# Covering the sheet of a KTSC domain protein

The surface covered here is mostly β-strand: a greasy patch of small, branched and aromatic side chains, with histidines among them and charged residues around the edge. It belongs to a KTSC domain-containing protein from Acidobacteriota, and the binder is an 87-residue minibinder. Structures and binding effects alike are computer predictions; nothing here has been measured in a laboratory.

Target sequence: MPSTVIAAMHYDAASHVLTIVYRGKRGVYHYFEVPPEEYAAFRAATSKGTYLNEIFKPKGYLFERQKASASG

Starting binder sequence: QRRLERIRARFSPRTLRRQRLIADLMALVAEYAERNPGAFGEPLPLPAKDGGPPVLFRTDYVFPNAEFEALDLDAAVRRMRELLAAQ

In silico complex, binder last:
């Protein structure tokens, strides 16, 4: 079942960057230095929103919101 | 903030551009899936690297790395923008 909070998620194993697209035009965030084990648990979670709020965010990974590109 | 700048400084310009393209593509596919709820989970043919056969890209909210590795990200972003503009 799709999450009401997370629209898409991609993990780059080479750079350890987790990219999350949030629903409702809240934006796209890159989370840095995310271990592969964290992504595996996040991907496997039954509720991505619960995992995000109760497990992932409290770990305090550094992140950056992607600036909108000029072309949209 | 200084830690974030240090982390970003480690990334090559090519890696930073790739991150931007992946984020753009993900946002466009998510928008497409929102506008086309019957398409959720259906294959969406997107351009492959090096002129290979189209990648059958899923509109699920969790994307496998292998599909992103096969895409021509620039062309895939352009294709998604075309699809959304046609709606």
């Amino acid at each position: 079942m799709p999450s009401t909070v997370i629209a898409a998620m991609h993990y780059d194993a080479a750079s350890h960057v987790l990219t999350i697209v949030y629903r409702g035009k809240r934006g796209v965030y890159h989370y840095f230095e995310v271990p592969p084990e964290e992504y595996a648990a996040f991907r496997a979670a039954t509720s991505k929103g619960t995992y995000l709020n109760e497990i992932f965010k409290p770990k305090g990974y550094l992140f950056e919101r992607q600036k909108a590109s000029a072309s949209g | 903030q200084r830690r974030l700048e240090r982390i970003r400084a480690r990334f090559s310009p090519r890696t930073l551009r790739r991150q931007r393209l992946i984020a753009d593509l993900m946002a466009l596919v998510a928008e497409y899936a929102e506008r086309n709820p019957g398409a959720f989970g259906e294959p969406l043919p997107l351009p492959a690297k090096d002129g290979g056969p189209p990648v059958l890209f899923r509109t699920d909210y969790v994307f496998p790395n292998a599909e992103f590795e096969a895409l021509d990200l620039d062309a895939a972003v352009r294709r998604m923008r075309e699809l959304l503009a046609a709606q």

In the starting model, binder helices 1 and 2 lie over the target's strands. L4 and I7 pack on target F32, M26 covers target A8, M9, H10, T19 and V21, and I22 and F68 pack on target H10. Charge pairs join binder R8 to target E64, R10 to E33 and R18 to D12. The loop residues Y61 and F63 pair backbone to backbone with target M9. This is the first working design, and each variant below is compared with the working design of its moment.

## Helix 1, the first loop and the face of helix 2

The first variant carries the mutations L4V and Q19F. L4 packs on target F32 and E64, while Q19 only grazes S15, V17, H30 and Q66. The prediction puts it about level, so the working design stays. V4 keeps E64 but loses F32, and F19 packs on target D12, S15 and V17. The larger aromatic contact may offset the smaller side chain at 4.

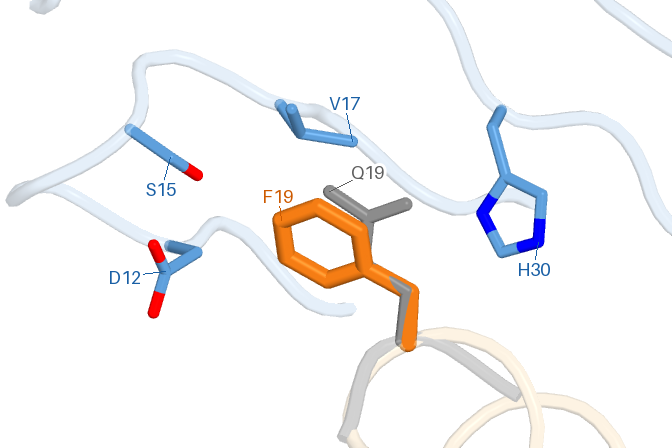
Close-up of Q19F with the old side chain in gray, the new one in orange and target residues D12, S15, V17 and H30 in blue. In every panel, a dashed line is a polar contact in that particular model; the text goes by what most predictions agree on, which may be fewer bonds.

The next variant combines R10Y, A23M and R81H. R10 forms a salt bridge with target E33, A23 sits lightly against T19, V28, H30 and Q66, and R81 lightly meets S69 and G72. It comes out behind in the prediction and is set aside. M23 now packs on V28, H30 and Q66, but Y10 has no steady contact, and R8 no longer packs on E64. Losing a charge partner for E33 is a likely cost, since tyrosine is uncharged.

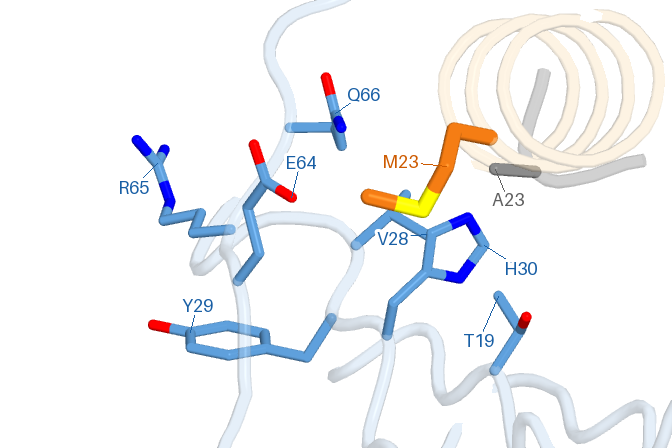
Close-up of A23M beside target residues T19, V28, H30 and Q66.

R8Q and F11K come together. R8 packs on target E64 and forms a salt bridge with it; F11 packs on S15, V17 and F32. The pair is expected to reduce affinity, and neither mutation is kept. Q8 still hydrogen-bonds to E64 but without a charge, and K11 keeps only F32. Binder R3 takes over the salt bridge to E33 from R10. Weaker charge pairing at E64 and a thinner greasy contact at 11 probably both count.

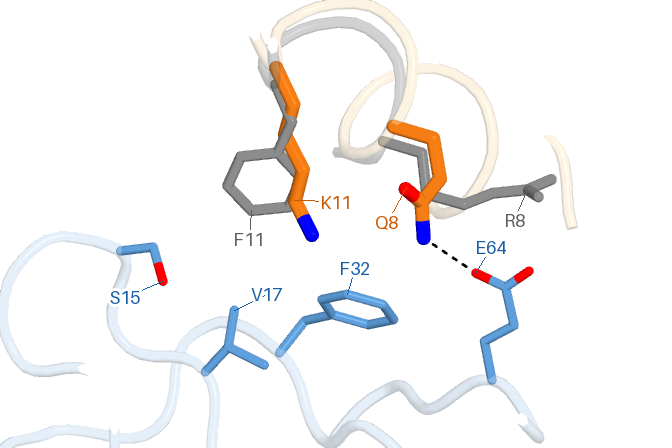
Close-up of F11K and R8Q beside target residues S15, V17, F32 and E64.

Another variant makes I7Q, R20N and A23W. I7 packs on target F32, E33 and L62; R20 packs on Q66 and hydrogen-bonds to it through its backbone; A23 is the lightly placed alanine described above. This one falls far behind in the prediction, and the working design is unchanged. The model no longer settles on a definite placement, so there are no new contacts to read. Polar Q7 on a greasy patch and bulky W23 are both plausible causes.

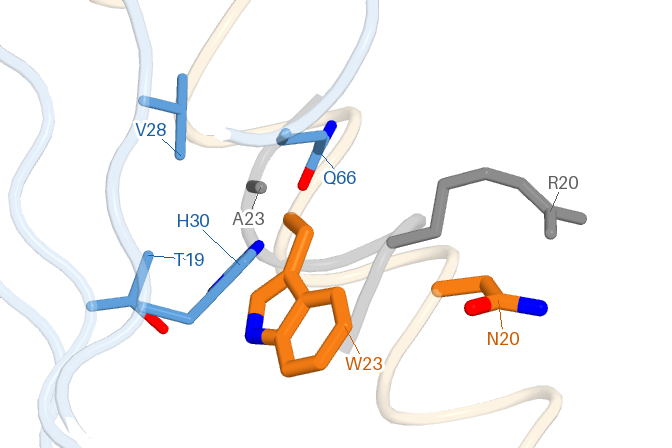
Close-up of A23W and R20N beside target residues T19, V28, H30 and Q66.

F11M, A23P and E31D are tried next. F11 and A23 have the contacts already given, and E31 lightly approaches target K25. The variant comes out behind, and none of the three is carried forward. M11 keeps S15 and F32 but not V17, P23 packs on T19, V28 and Q66, and D31 has no steady contact. Proline is generally a poor fit inside a helix, which may outweigh its extra packing.

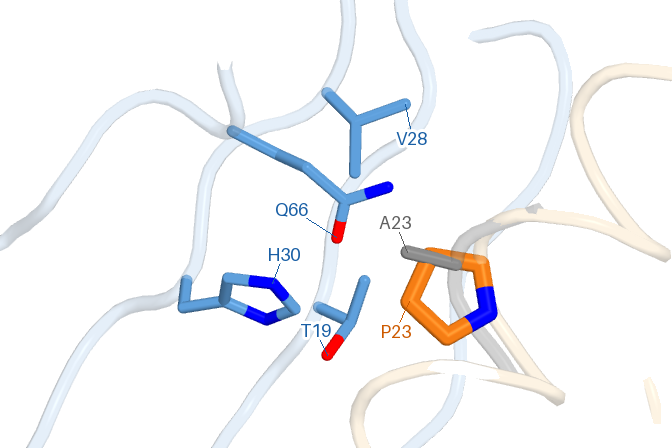
Close-up of A23P beside target residues T19, V28, H30 and Q66.

## Around target H10 and E64

I22Y is paired with R81L. I22 packs on target H10, and R81 is still only near S69 and G72. Affinity is expected to drop sharply, so the working design stands. No definite placement survives. A tyrosine may be too large or too polar for the space I22 fills, though R81L changes at the same time.

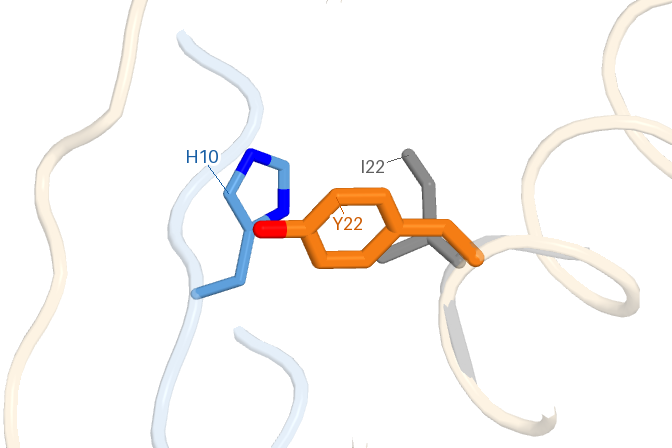
Close-up of I22Y beside target residue H10.

F11Q and Y61G remove two large side chains, F11 from target S15, V17 and F32, and Y61 from P2 and K48. The prediction calls it roughly even, and the working design keeps both aromatics. Q11 and G61 make only light contacts, the latter with A7 and A8, and the backbone pairing with M9 goes. Binder Q19 gains a hydrogen bond to S15, and R3 replaces R10 as the partner of E33. These polar gains may compensate, but the contacts don't clearly explain so even a result.

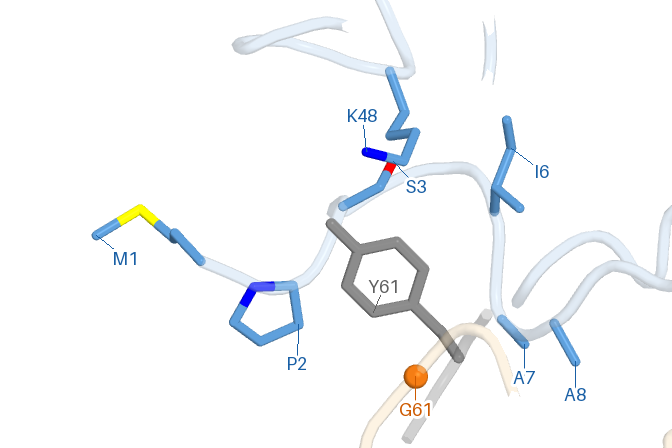
Close-up of Y61G beside target residues M1, P2, S3, I6, A7, A8 and K48.

In the following variant, R8N removes the arginine that pairs with target E64, and I22F replaces the isoleucine on H10. It lands far behind in the prediction and is dropped. Once more the placement is lost. N8 is shorter and uncharged, so it cannot replace the salt bridge, and F22 is bulkier than isoleucine; the two effects cannot be separated.

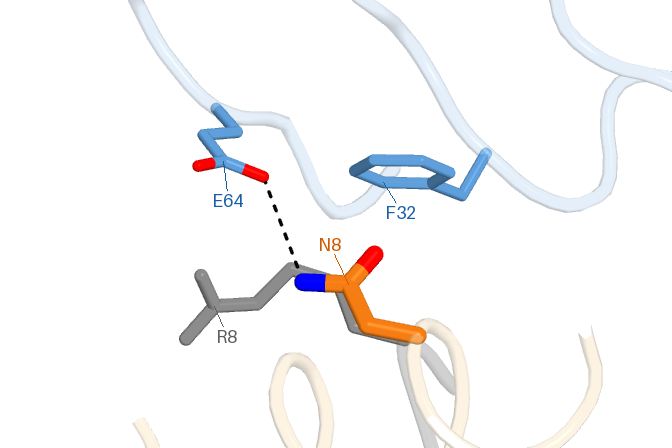
Close-up of R8N beside target residues F32 and E64.

## The 61–65 segment and the F40 loop

Here the mutations are F63Y and N65D. F63 packs on target A8 and pairs through its backbone with M9; N65 hydrogen-bonds to H10 and to the backbone of Y11. The variant comes out ahead, and both mutations enter the working design. Y63 keeps its predecessor's contacts. D65 keeps the bond to H10 but loses Y11 and sits near D12, a like charge. Elsewhere, R20 gains a hydrogen bond to the backbone of K67. An acid beside a histidine may be favorable, despite D12.

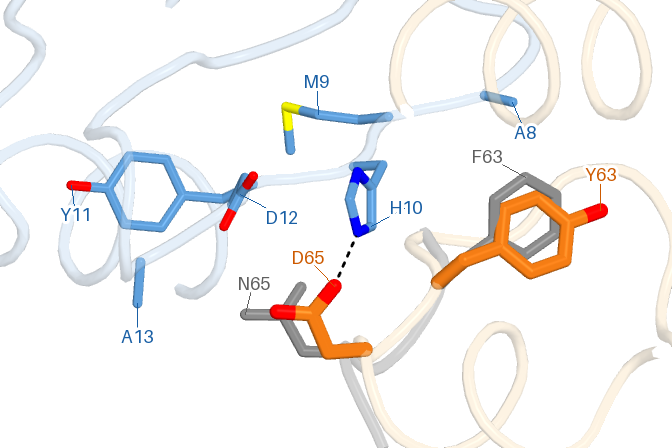
Close-up of F63Y and N65D beside target residues A8, M9, H10, Y11 and D12.

F40Y and P64D follow. F40 packs on target P2, while P64 has no steady contact. Together they are expected to enhance affinity, and both are carried forward. Y40 still packs on P2, and D64 forms a salt bridge with target R43. Q19 also gains a hydrogen bond to S15. The new pairing of opposite charges is the likeliest reason.

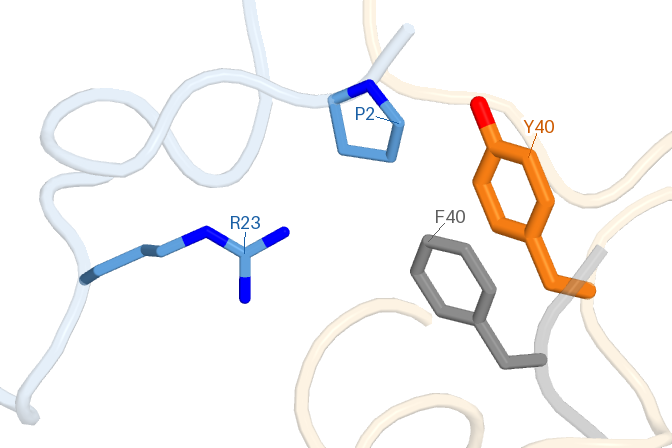
Close-up of F40Y beside target residues P2 and R23.

## The Y61 loop and helix 3

With those changes in place, a variant adds I7Y, Y61F and R81L. I7 now packs on target F32 and L62. Y61 packs on M1, P2 and K48, hydrogen-bonds to the backbone of M1 and pairs with M9, and R81 hydrogen-bonds to S69. The trio comes out behind, leaving the working design as it was. F61 packs more widely, from M1 to A8, and Y7 reaches V17 and the backbone of S15, but F11 loses V17 and F32, and L81 touches nothing steadily. Bulky Y7 may be crowding F11.

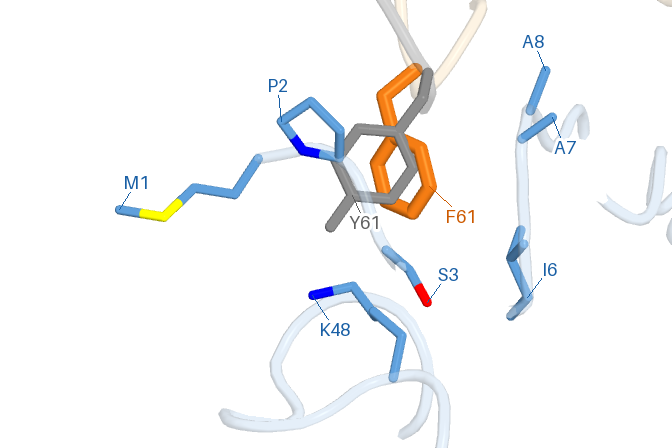
Close-up of Y61F beside target residues M1, P2, S3, I6, A7, A8 and K48.

A23V, E31A and F68R come as a set. A23 is still lightly placed, E31 now forms a salt bridge with target K25, and F68 packs on H10. Predicted affinity falls heavily, and all three are left out. V23 packs on V28 and Q66, A31 has no partner, and R68 stays on H10 while bonding to the backbone of M9. Nearby, D24 loses its hydrogen bond to Q66 and R20 its packing there. The larger V23 may disturb those neighbors.

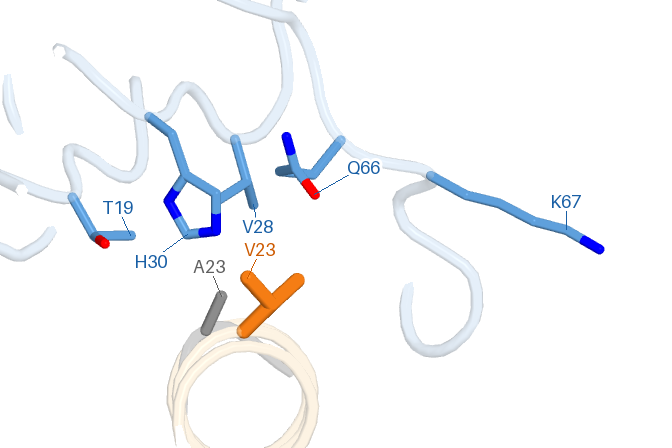
Close-up of A23V beside target residues T19, V28, H30, Q66 and K67.

Two prolines, Y61P and V62P, are placed side by side. Y61 has the contacts just described, and V62 packs on target M9, R43 and K48. The variant is expected to reduce affinity and is not adopted. P61 touches only A8, without the M9 pairing, and P62 loses K48. Proline's small side chain cannot replace tyrosine's broad contact.

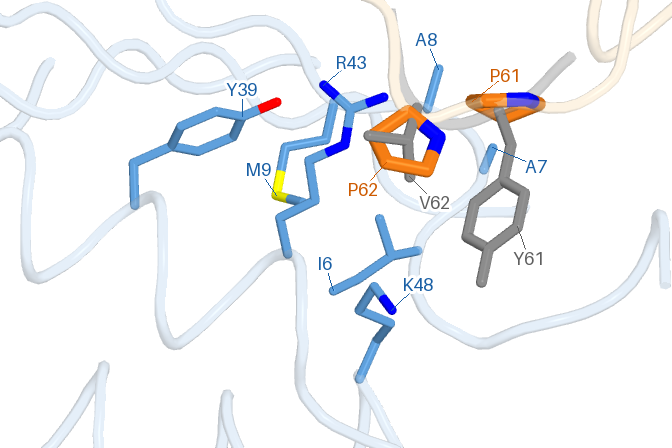
Close-up of Y61P and V62P beside target residues A8, M9, R43 and K48.

R18L, Q19M and F68W are tested together. R18 forms a salt bridge with target D12, Q19 hydrogen-bonds to S15 and packs on V17, and F68 packs on H10. The result is far behind the working design, which stays put. L18 has no steady contact, M19 turns to H30 and F32, and W68 remains on H10. Greasy side chains cannot replace the charge pair or the polar bond, a probable part of the loss.

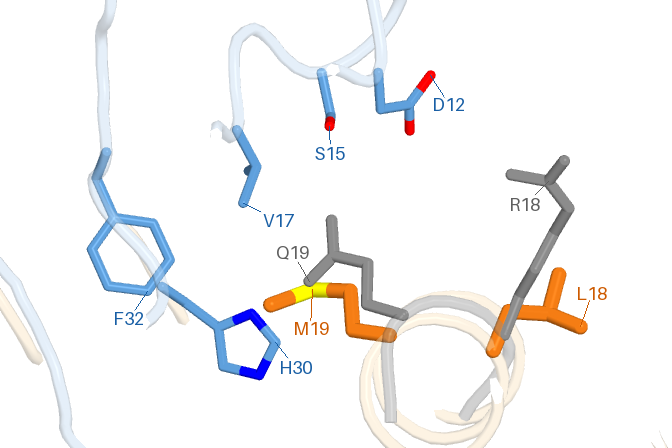
Close-up of Q19M and R18L beside target residues D12, S15, V17, H30 and F32.

Y61I and F68Y again alter the tyrosine on target M1, P2 and K48 and the phenylalanine on H10. This variant also comes out behind, and neither mutation is kept. Y68 still packs on H10, but I61 makes no steady contact, and V62 loses R43 and K48. Isoleucine is smaller than tyrosine and lacks its ring, which probably leaves this edge poorly covered.

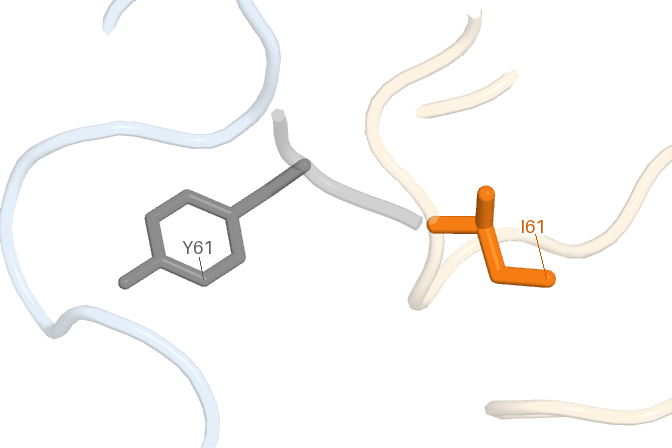
Close-up of Y61I, with the old binder laid onto the new pose and no target residue near enough to be drawn.

## The first loop and helix 2 again

F11I, E42H and L56E form the next set. F11 packs on target S15, V17 and F32; E42 and L56 have no steady contact. The variant comes out ahead, and all three mutations join the working design. I11 keeps S15 and F32 but gives up V17, while H42 and E56 still touch nothing steadily. Q19 gains a hydrogen bond to D12, and E31 loses its salt bridge with K25. The contacts don't settle which mutation helps.

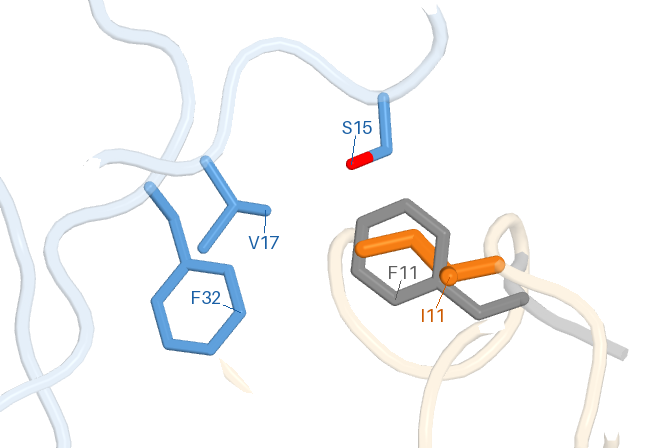
Close-up of F11I beside target residues S15, V17 and F32.

I7V and A23E return to helices 1 and 2. I7 packs on target F32 and E33, and A23 rests lightly among T19, V21, V28, H30 and Q66. Affinity is expected to fall by a wide margin, and the working design is retained. V7 keeps its contacts and adds L62, while E23 packs on V28 and Q66 and hydrogen-bonds to H30. However, R20 and D24 both lose their contacts with Q66, a likely cost of the larger, charged side chain at 23.

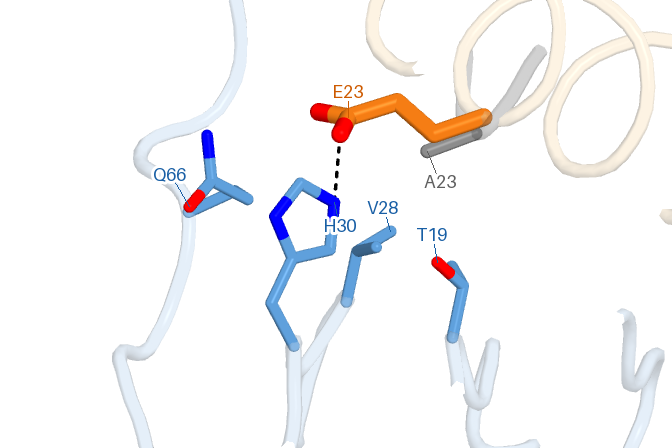
Close-up of A23E beside target residues T19, V28, H30 and Q66.

The best design is therefore the one carrying F11I, F40Y, E42H, L56E, F63Y, P64D and N65D, and it is predicted to be far ahead of the start.

Final binder sequence: QRRLERIRARISPRTLRRQRLIADLMALVAEYAERNPGAYGHPLPLPAKDGGPPVEFRTDYVYDDAEFEALDLDAAVRRMRELLAAQ

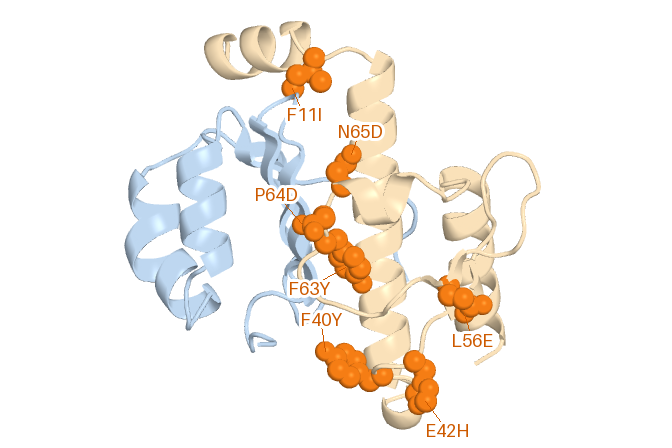
The whole final complex, with the target in pale blue, the binder in pale orange and the side chains that differ from the start as orange spheres.

## What this target wants from a binder

The predictions favor a greasy core flanked by matched charges. On helix 2, M26 spans the strands, and I22 suits target H10: both variants with an aromatic there lose their placement, though each carries another mutation. Position 23 favors a small alanine. Every variant with something larger there comes out behind, even when it adds contacts, but always in company.

On helix 1, I7 serves the patch around target F32, and polar, bulkier or slightly smaller replacements all appear in variants that fall behind. Position 11 is more tolerant: isoleucine belongs to a winning set, and glutamine to an even one.

At the edges, an arginine at 8 suits target E64, and an acid at 64 suits R43. Target E33 accepts an arginine from position 10 or 3. Around Q66, it seems wise to protect the contacts of R20 and D24.

In the loop, a tyrosine at 61 looks like the safer choice, though glycine comes out even in one pairing. Phenylalanine at 68 is also best left alone, since every variant that changes it falls behind, again with other mutations present. What to avoid, then, is bulk at 22 and 23, lost charge at 8, and prolines at 61 and 62.